# Sequence changes in a minibinder against an acyl carrier protein

The target is an acyl carrier protein from Enterobacterales. Its site consists largely of loops, and combines an acidic patch with exposed aromatic and aliphatic side chains. The binder is a helical protein of 87 residues.

Target sequence: MVTDDIAKQVIDLVTRRSGVYMFRRKKYDTYTEESNIHFDVKLDQDDVEELMEEYFSKFQVKREGFKIETYYPEVTFSWNPFEKQIVDIPDFTIGMLIESAKAGKWLYD

Starting binder sequence: MSYLEKLKRYLFLERMAIEAIKKNDAITLKEILKELDPKEFMELAKKIYPMVEGNPELERVLQRQYQGAFIMYHKEIKKELKENANN

This is the structural model for those sequences.
Amino acid sequence: MVTDDIAKQVIDLVTRRSGVYMFRRKKYDTYTEESNIHFDVKLDQDDVEELMEEYFSKFQVKREGFKIETYYPEVTFSWNPFEKQIVDIPDFTIGMLIESAKAGKWLYD
Amino acid sequence: MSYLEKLKRYLFLERMAIEAIKKNDAITLKEILKELDPKEFMELAKKIYPMVEGNPELERVLQRQYQGAFIMYHKEIKKELKENANN
Repeated sequence: MVTDDIAKQVIDLVTRRSGVYMFRRKKYDTYTEESNIHFDVKLDQDDVEELMEEYFSKFQVKREGFKIETYYPEVTFSWNPFEKQIVDIPDFTIGMLIESAKAGKWLYD
Repeated sequence: MSYLEKLKRYLFLERMAIEAIKKNDAITLKEILKELDPKEFMELAKKIYPMVEGNPELERVLQRQYQGAFIMYHKEIKKELKENANN
């Protein structure tokens, strides 16, 4: 693998898996290391499960302590979700994927 | 963005979501719901939930968007509380 291109290859993977374009165009969006998978890429848990499975395999990244529920906690459906206790959800960024790919293992809790 | 522009966009998205549900088009529904902020999603979800009830594929689309709205909303509120509390 060309080491200079790890970041590009991770971004390409995320971009390819960012889904069908109806109101946002993939070719008009440019993701960076600072792009947030929740807010910028807007991938749901099912999308991320597929993304991470390909990511770990493609970049030979040891999973270590990675758990999808750390970033996509289970929530009980409620018509008034904004009254529920606040949950501390860590950031989930493309940069985290890039750094872990460079290290060969998932670096975050 | 003006209030009227947001309202017009919301009503357009609502119409499209209802049409996607009638066509049993989970992929289109998912893409439409991604365009809503958390409060818009919860408002629309109240209207369309009876239409998807009993359809596991469409229910899952709503459940996943709810999870996403929950994440976005609570991270924003957590940030605001932290800034106000100063500790």

At the start, binder helix 4 runs past target H38 and F39, the acidic stretch D44–D47 and the long loop Y72–D91. Helices 1 and 2 meet the target near M22 and F23, and helix 3 lies beside target W79 and F82. All structures and effects on binding described here are inferred by computation, and none has been measured. Each trial modifies, and is compared with, the best design so far, called the template. Changes always refer to binder residues.

Trial 1. K34N, K39L, A45M and R60I together rank lower than the starting design. M45 adds contact with target F77, but I60 cannot keep the salt bridge to target D46, and position 39 loses its hold on target F82. Removing positive charge near an acidic surface is a plausible cause, although no change is tested separately.

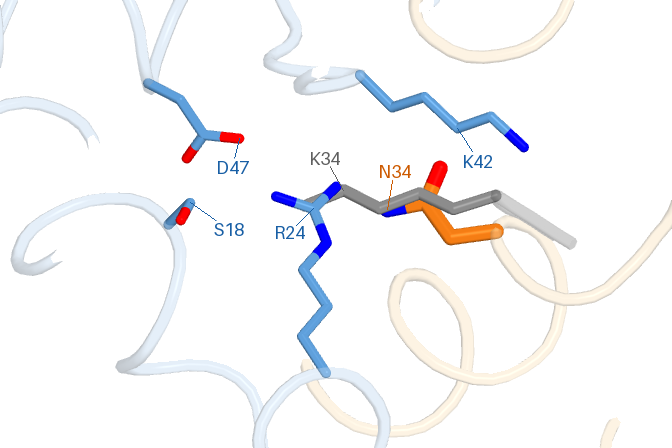
Binder change K34N, with the old side chain in gray, the new one in orange and target S18, R24, K42 and D47 in blue. These views use one predicted model apiece and draw its polar contacts as dashes; the discussion ignores those that don't recur across predictions.

Trial 2. With E31L, E35F, M42F and Q67N, the design ranks far lower and cannot be placed reliably on the target. In the template, Q67 hydrogen-bonds to target Q45 and the backbone of Y72 and P73, which the shorter asparagine may fail to reach. The other changes alter contacts around target M22, F23 and W79 and could also be responsible.

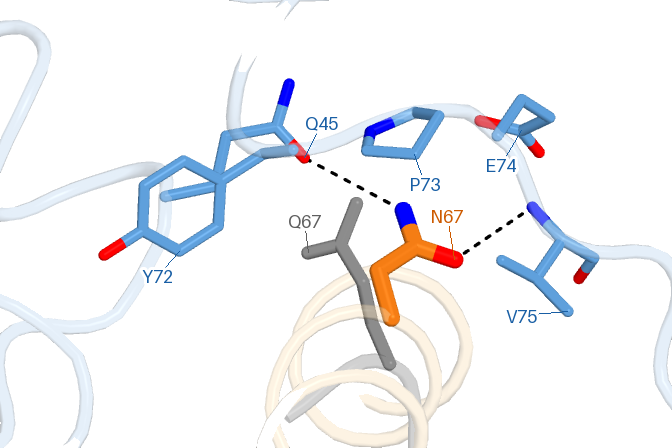
Q67N beside target Q45, Y72, P73 and V75.

Trial 3. Y49L and F70Y leave the ranking about the same. L49 retains contact with target W79 and adds F77, while Y70 stays against target V75 and trades V87 for I89. One set of hydrophobic contacts appears to substitute for another, and the starting design remains the template.

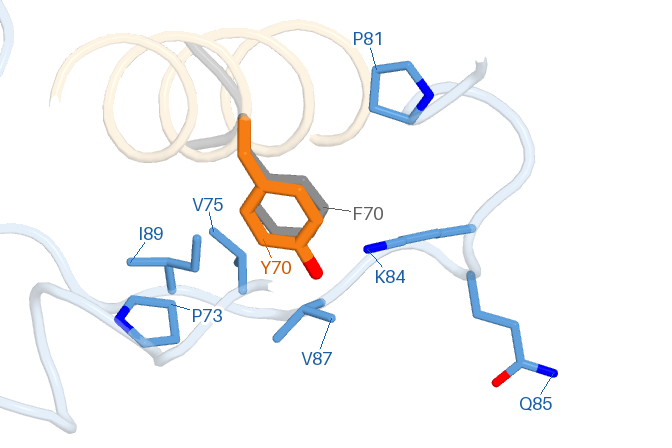
F70Y with target V75, V87 and I89.

Trial 4. H74Q alone ranks higher and is carried forward. The histidine only grazes the target's long loop, whereas glutamine hydrogen-bonds to the backbone of Q85 and V87 and rests against I86, V87 and I89. A flexible amide may fit this exposed backbone more easily than a rigid ring does.

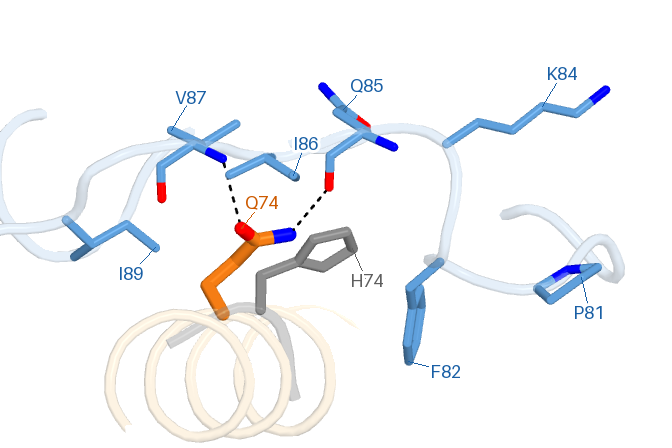
H74Q next to target Q85, I86, V87 and I89.

Trial 5. The combination L13W, R60P, Q67S and I71E ranks far lower, with no dependable model of the complex. It removes the arginine paired with target D46, shortens the hydrogen-bonding side chain at 67, and puts a charge where I71 lay against target H38, Y72, P73 and I89. Proline may also distort helix 4, and tryptophan may crowd target F23.

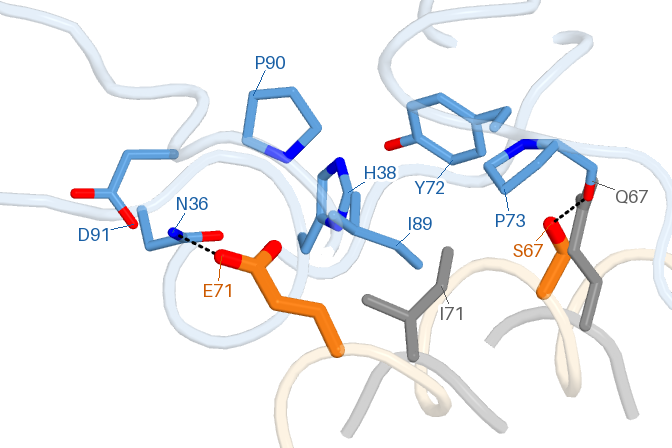
I71E and Q67S near target H38, Y72, P73 and I89.

Trial 6. A45N with G68L ranks higher, and both enter the template. G68 offered only a backbone hydrogen bond to target H38, while leucine lays a side chain against H38, K42 and L43. N45 gives up the contact that alanine made with target W79. Filling the space at 68 is the likelier benefit, though the pair is not separated.

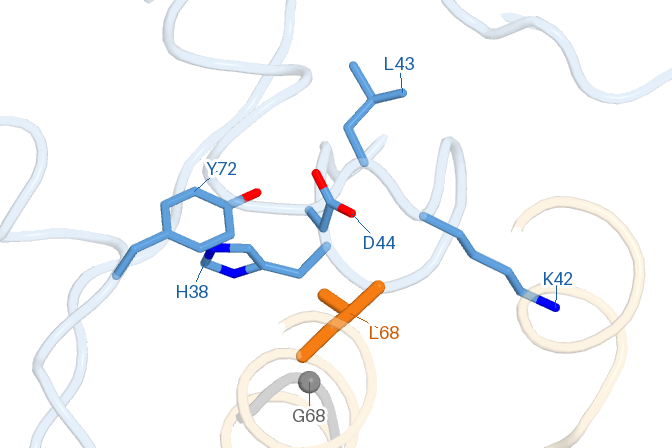
G68L beside target H38, K42 and L43.

Trial 7. On its own, F70Y ranks about level with the template and is not kept. The ring still meets target V75 but no longer V87. As in trial 3, the added hydroxyl brings no evident advantage.

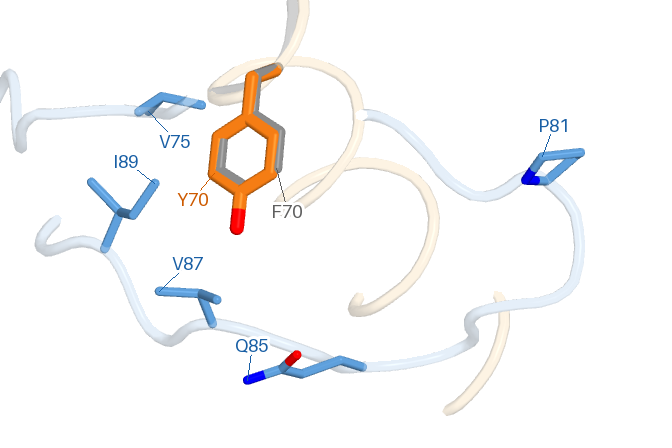
F70Y near target V75, P81 and V87.

Trial 8. R9K, N45A, Y66H and M72R produce no clear shift in rank, so the template stands. A45 regains target W79, and H66 keeps target F77 and the bond to the S78 backbone while losing V75 and P81. R72 still touches target F39 but brings its charge close to target K42. Position 9 stays off the interface. Gains and losses may cancel.

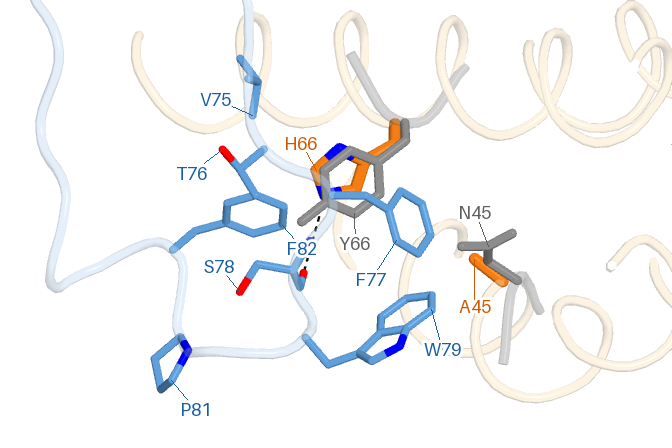
Y66H and N45A along target V75, F77, S78 and W79.

Trial 9. The single change R64S ranks lower. Arginine lies along target D44, Q45 and D46, with a hydrogen bond to Q45 and a salt bridge to D46. Serine retains only the D44 contact. Binder Q65 and L68 also pick up D44, but apparently cannot make up for arginine's reach and charge.

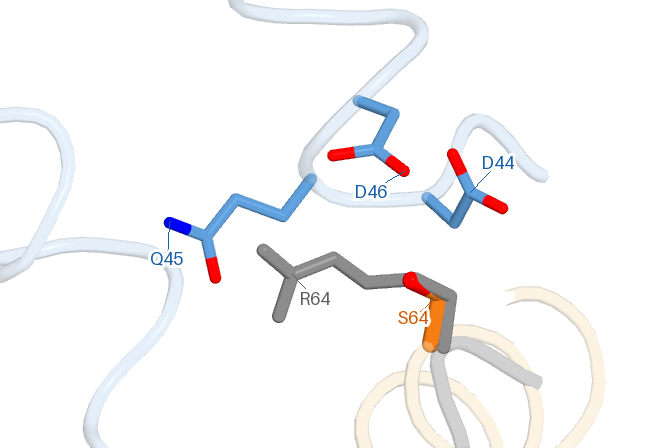
R64S facing target D44, Q45 and D46.

Trial 10. M16V leaves the rank essentially unchanged and is not adopted. The shorter valine loses the methionine's contact with target F23, which suggests that this contact from helix 1 adds little to predicted binding.

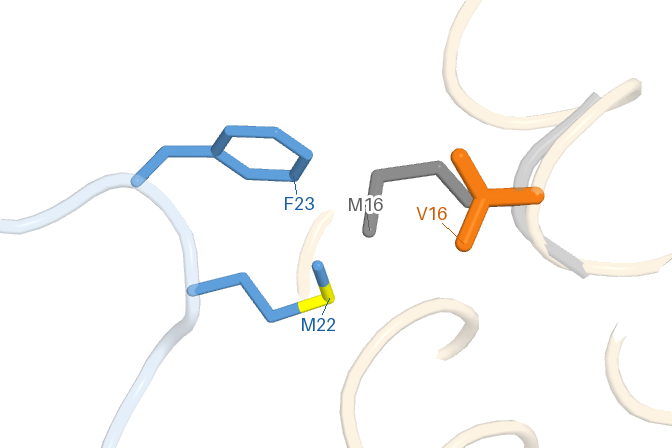
M16V near target M22 and F23.

Trial 11. With Q74S, the design ranks about the same, and Q74 stays. Serine lacks the hydrogen bonds to the backbone of target Q85 and V87 and only brushes the loop. Those bonds therefore seem dispensable in this template, and the gain in trial 4 may owe more to removing histidine than to forming them.

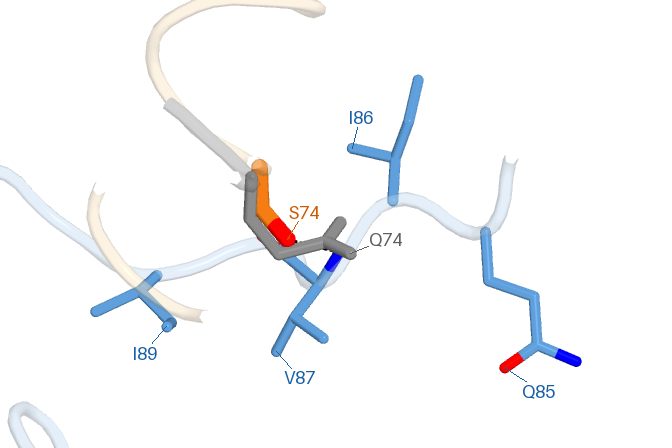
Q74S beside target Q85, I86 and V87.

Trial 12. Y66H by itself ranks on a par with the template and is set aside. Histidine keeps target F77 and adds W79, but loses V75, P81 and the bond to the S78 backbone. Binder K39, M42 and Y73 also part from target F82. This portion of the loop seems to accept several arrangements.

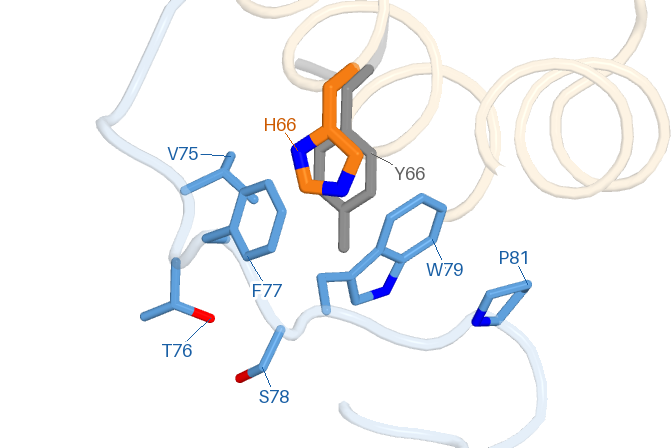
Y66H with target V75, F77, S78, W79 and P81.

Trial 13. K34N and K39R make little difference to the rank, and neither is retained. N34 loses the salt bridge to target D47 but still hydrogen-bonds with target K42, and R39 rests on target F82 as lysine did. This tolerance points toward the other changes in trial 1 as the source of that decline.

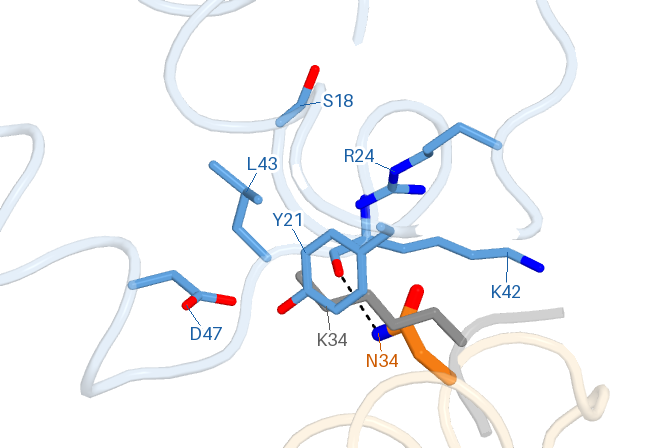
K34N near target K42, L43 and D47.

Trial 14. Together, I32T, Y66H, F70Y and M72I rank higher and define the new template. I72 touches target H38 as well as F39, H66 and Y70 both meet target W79, and T32 loses target F23. Binder Q65 also gains a hydrogen bond to target D44. Since Y66H and F70Y are each neutral alone, the benefit may come from M72I, from I32T or from the changes acting jointly.

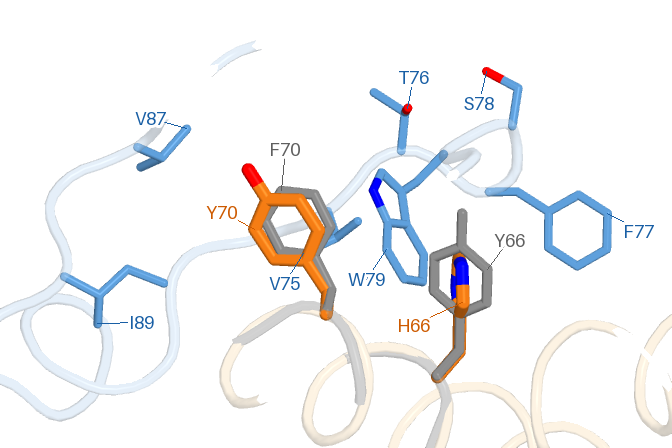
Y66H and F70Y beside target V75, F77 and W79.

Trial 15. I71G ranks far lower. Isoleucine sits among target H38, Y72, P73 and I89, whereas glycine makes only a glancing contact with I89. New polar contacts from binder K75 and K78 do not compensate. The change probably leaves a cavity in the middle of the interface, and glycine may also loosen helix 4.

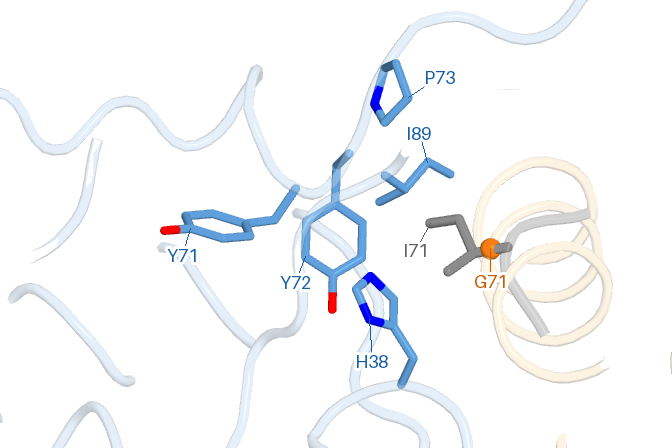
I71G among target H38, Y72, P73 and I89.

Trial 16. A design carrying Y49R, L68F, I72K and I77F ranks far lower. F68 loses target L43 and K72 loses target H38, while F77 adds target K84 and R49 only skims target W79. Binder R64 and I71 also lose contacts, so the larger side chains may disturb the seating of helix 4. Charge at 72 is a doubtful explanation by itself, since arginine is tolerated there in trial 8.

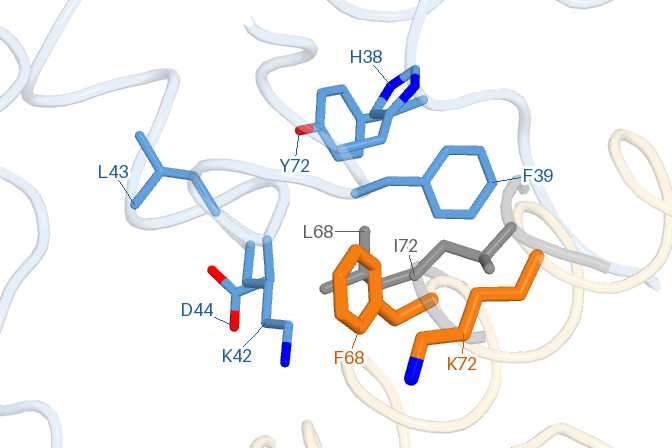
L68F and I72K near target H38, F39, K42 and L43.

Trial 17. After A26V and E35Q, the rank holds about steady and the template is unchanged. Position 26 has no lasting contact in either form. Q35 exchanges the salt bridge with target R25 for contact with target F23, so that bridge appears replaceable.

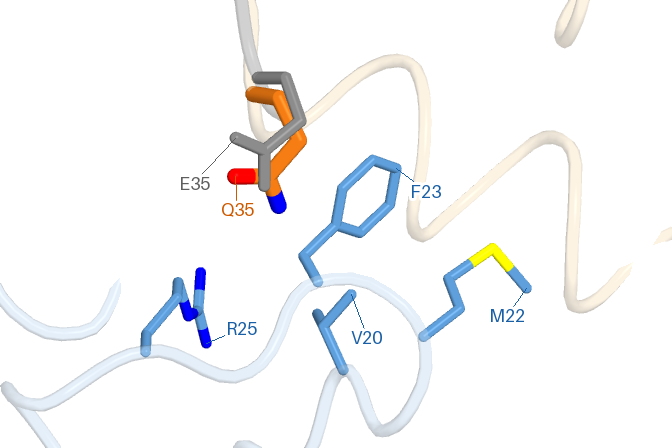
E35Q beside target M22, F23 and R25.

Trial 18. E35D, R60F, R64H and K75E jointly rank far lower. The salt bridges from these positions to target R25, D46 and D91 all disappear. New hydrogen bonds, including H64 to target D46 and E75 to target H38, do not offset the loss. A likely reason is that helix 4 no longer complements the negative charge of the site.

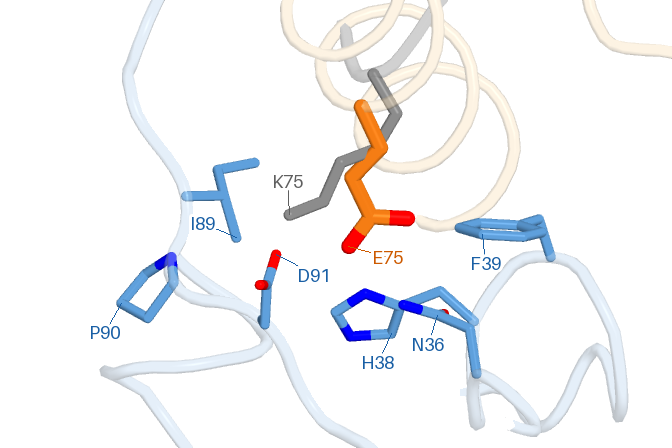
K75E with target H38, F39, I89 and D91.

Trial 19. Pairing R64N with L68F ranks lower. N64 hydrogen-bonds to target D46 but loses the salt bridge and its contacts with Q45. F68 touches the same target residues as leucine: H38, K42 and L43. The result resembles R64S, so losing arginine could account for it, although a cost from F68 is not excluded.

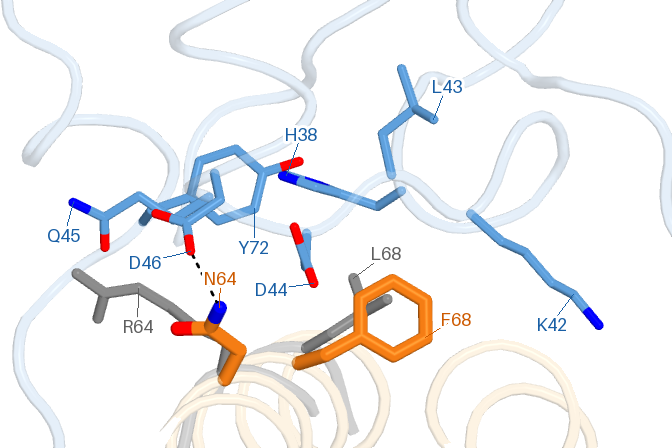
L68F and R64N near target H38, L43, Q45 and D46.

The best design overall is the template from trial 14. It carries I32T, A45N, Y66H, G68L, F70Y, M72I and H74Q, ranks far higher than the start and has a confidently predicted interface.

Final binder sequence: MSYLEKLKRYLFLERMAIEAIKKNDAITLKETLKELDPKEFMELNKKIYPMVEGNPELERVLQRQHQLAYIIYQKEIKKELKENANN

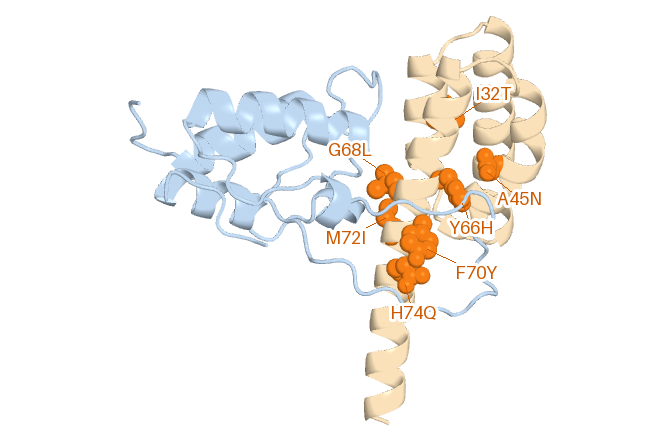
The final complex, with the target in pale blue, the binder in pale orange and side chains that differ from the start as orange spheres.

The predictions favor an interface carried by helix 4, with a hydrophobic center and basic residues on either side. Single changes give the firmest support to isoleucine at 71, set among target H38, Y72, P73 and I89, and to arginine at 64, spanning target D44–D46. Combined changes suggest aliphatic side chains at 68 and 72 against target H38, F39 and L43, glutamine at 67 for the loop backbone, and positive charges at 60 and 75 opposite target D46 and D91.

At binder position 74, glutamine is favored over histidine, and serine does about as well as glutamine. Tyrosine or histidine serves at 66 and phenylalanine or tyrosine at 70, while positions 16, 34 and 35 tolerate some change. The predictions argue against emptying position 71 or replacing R64 with a shorter, neutral residue. With less certainty, they also disfavor a charge at 71, a shorter side chain at 67, added bulk around 68 and 72, proline in helix 4, and the removal of that helix's positive charge.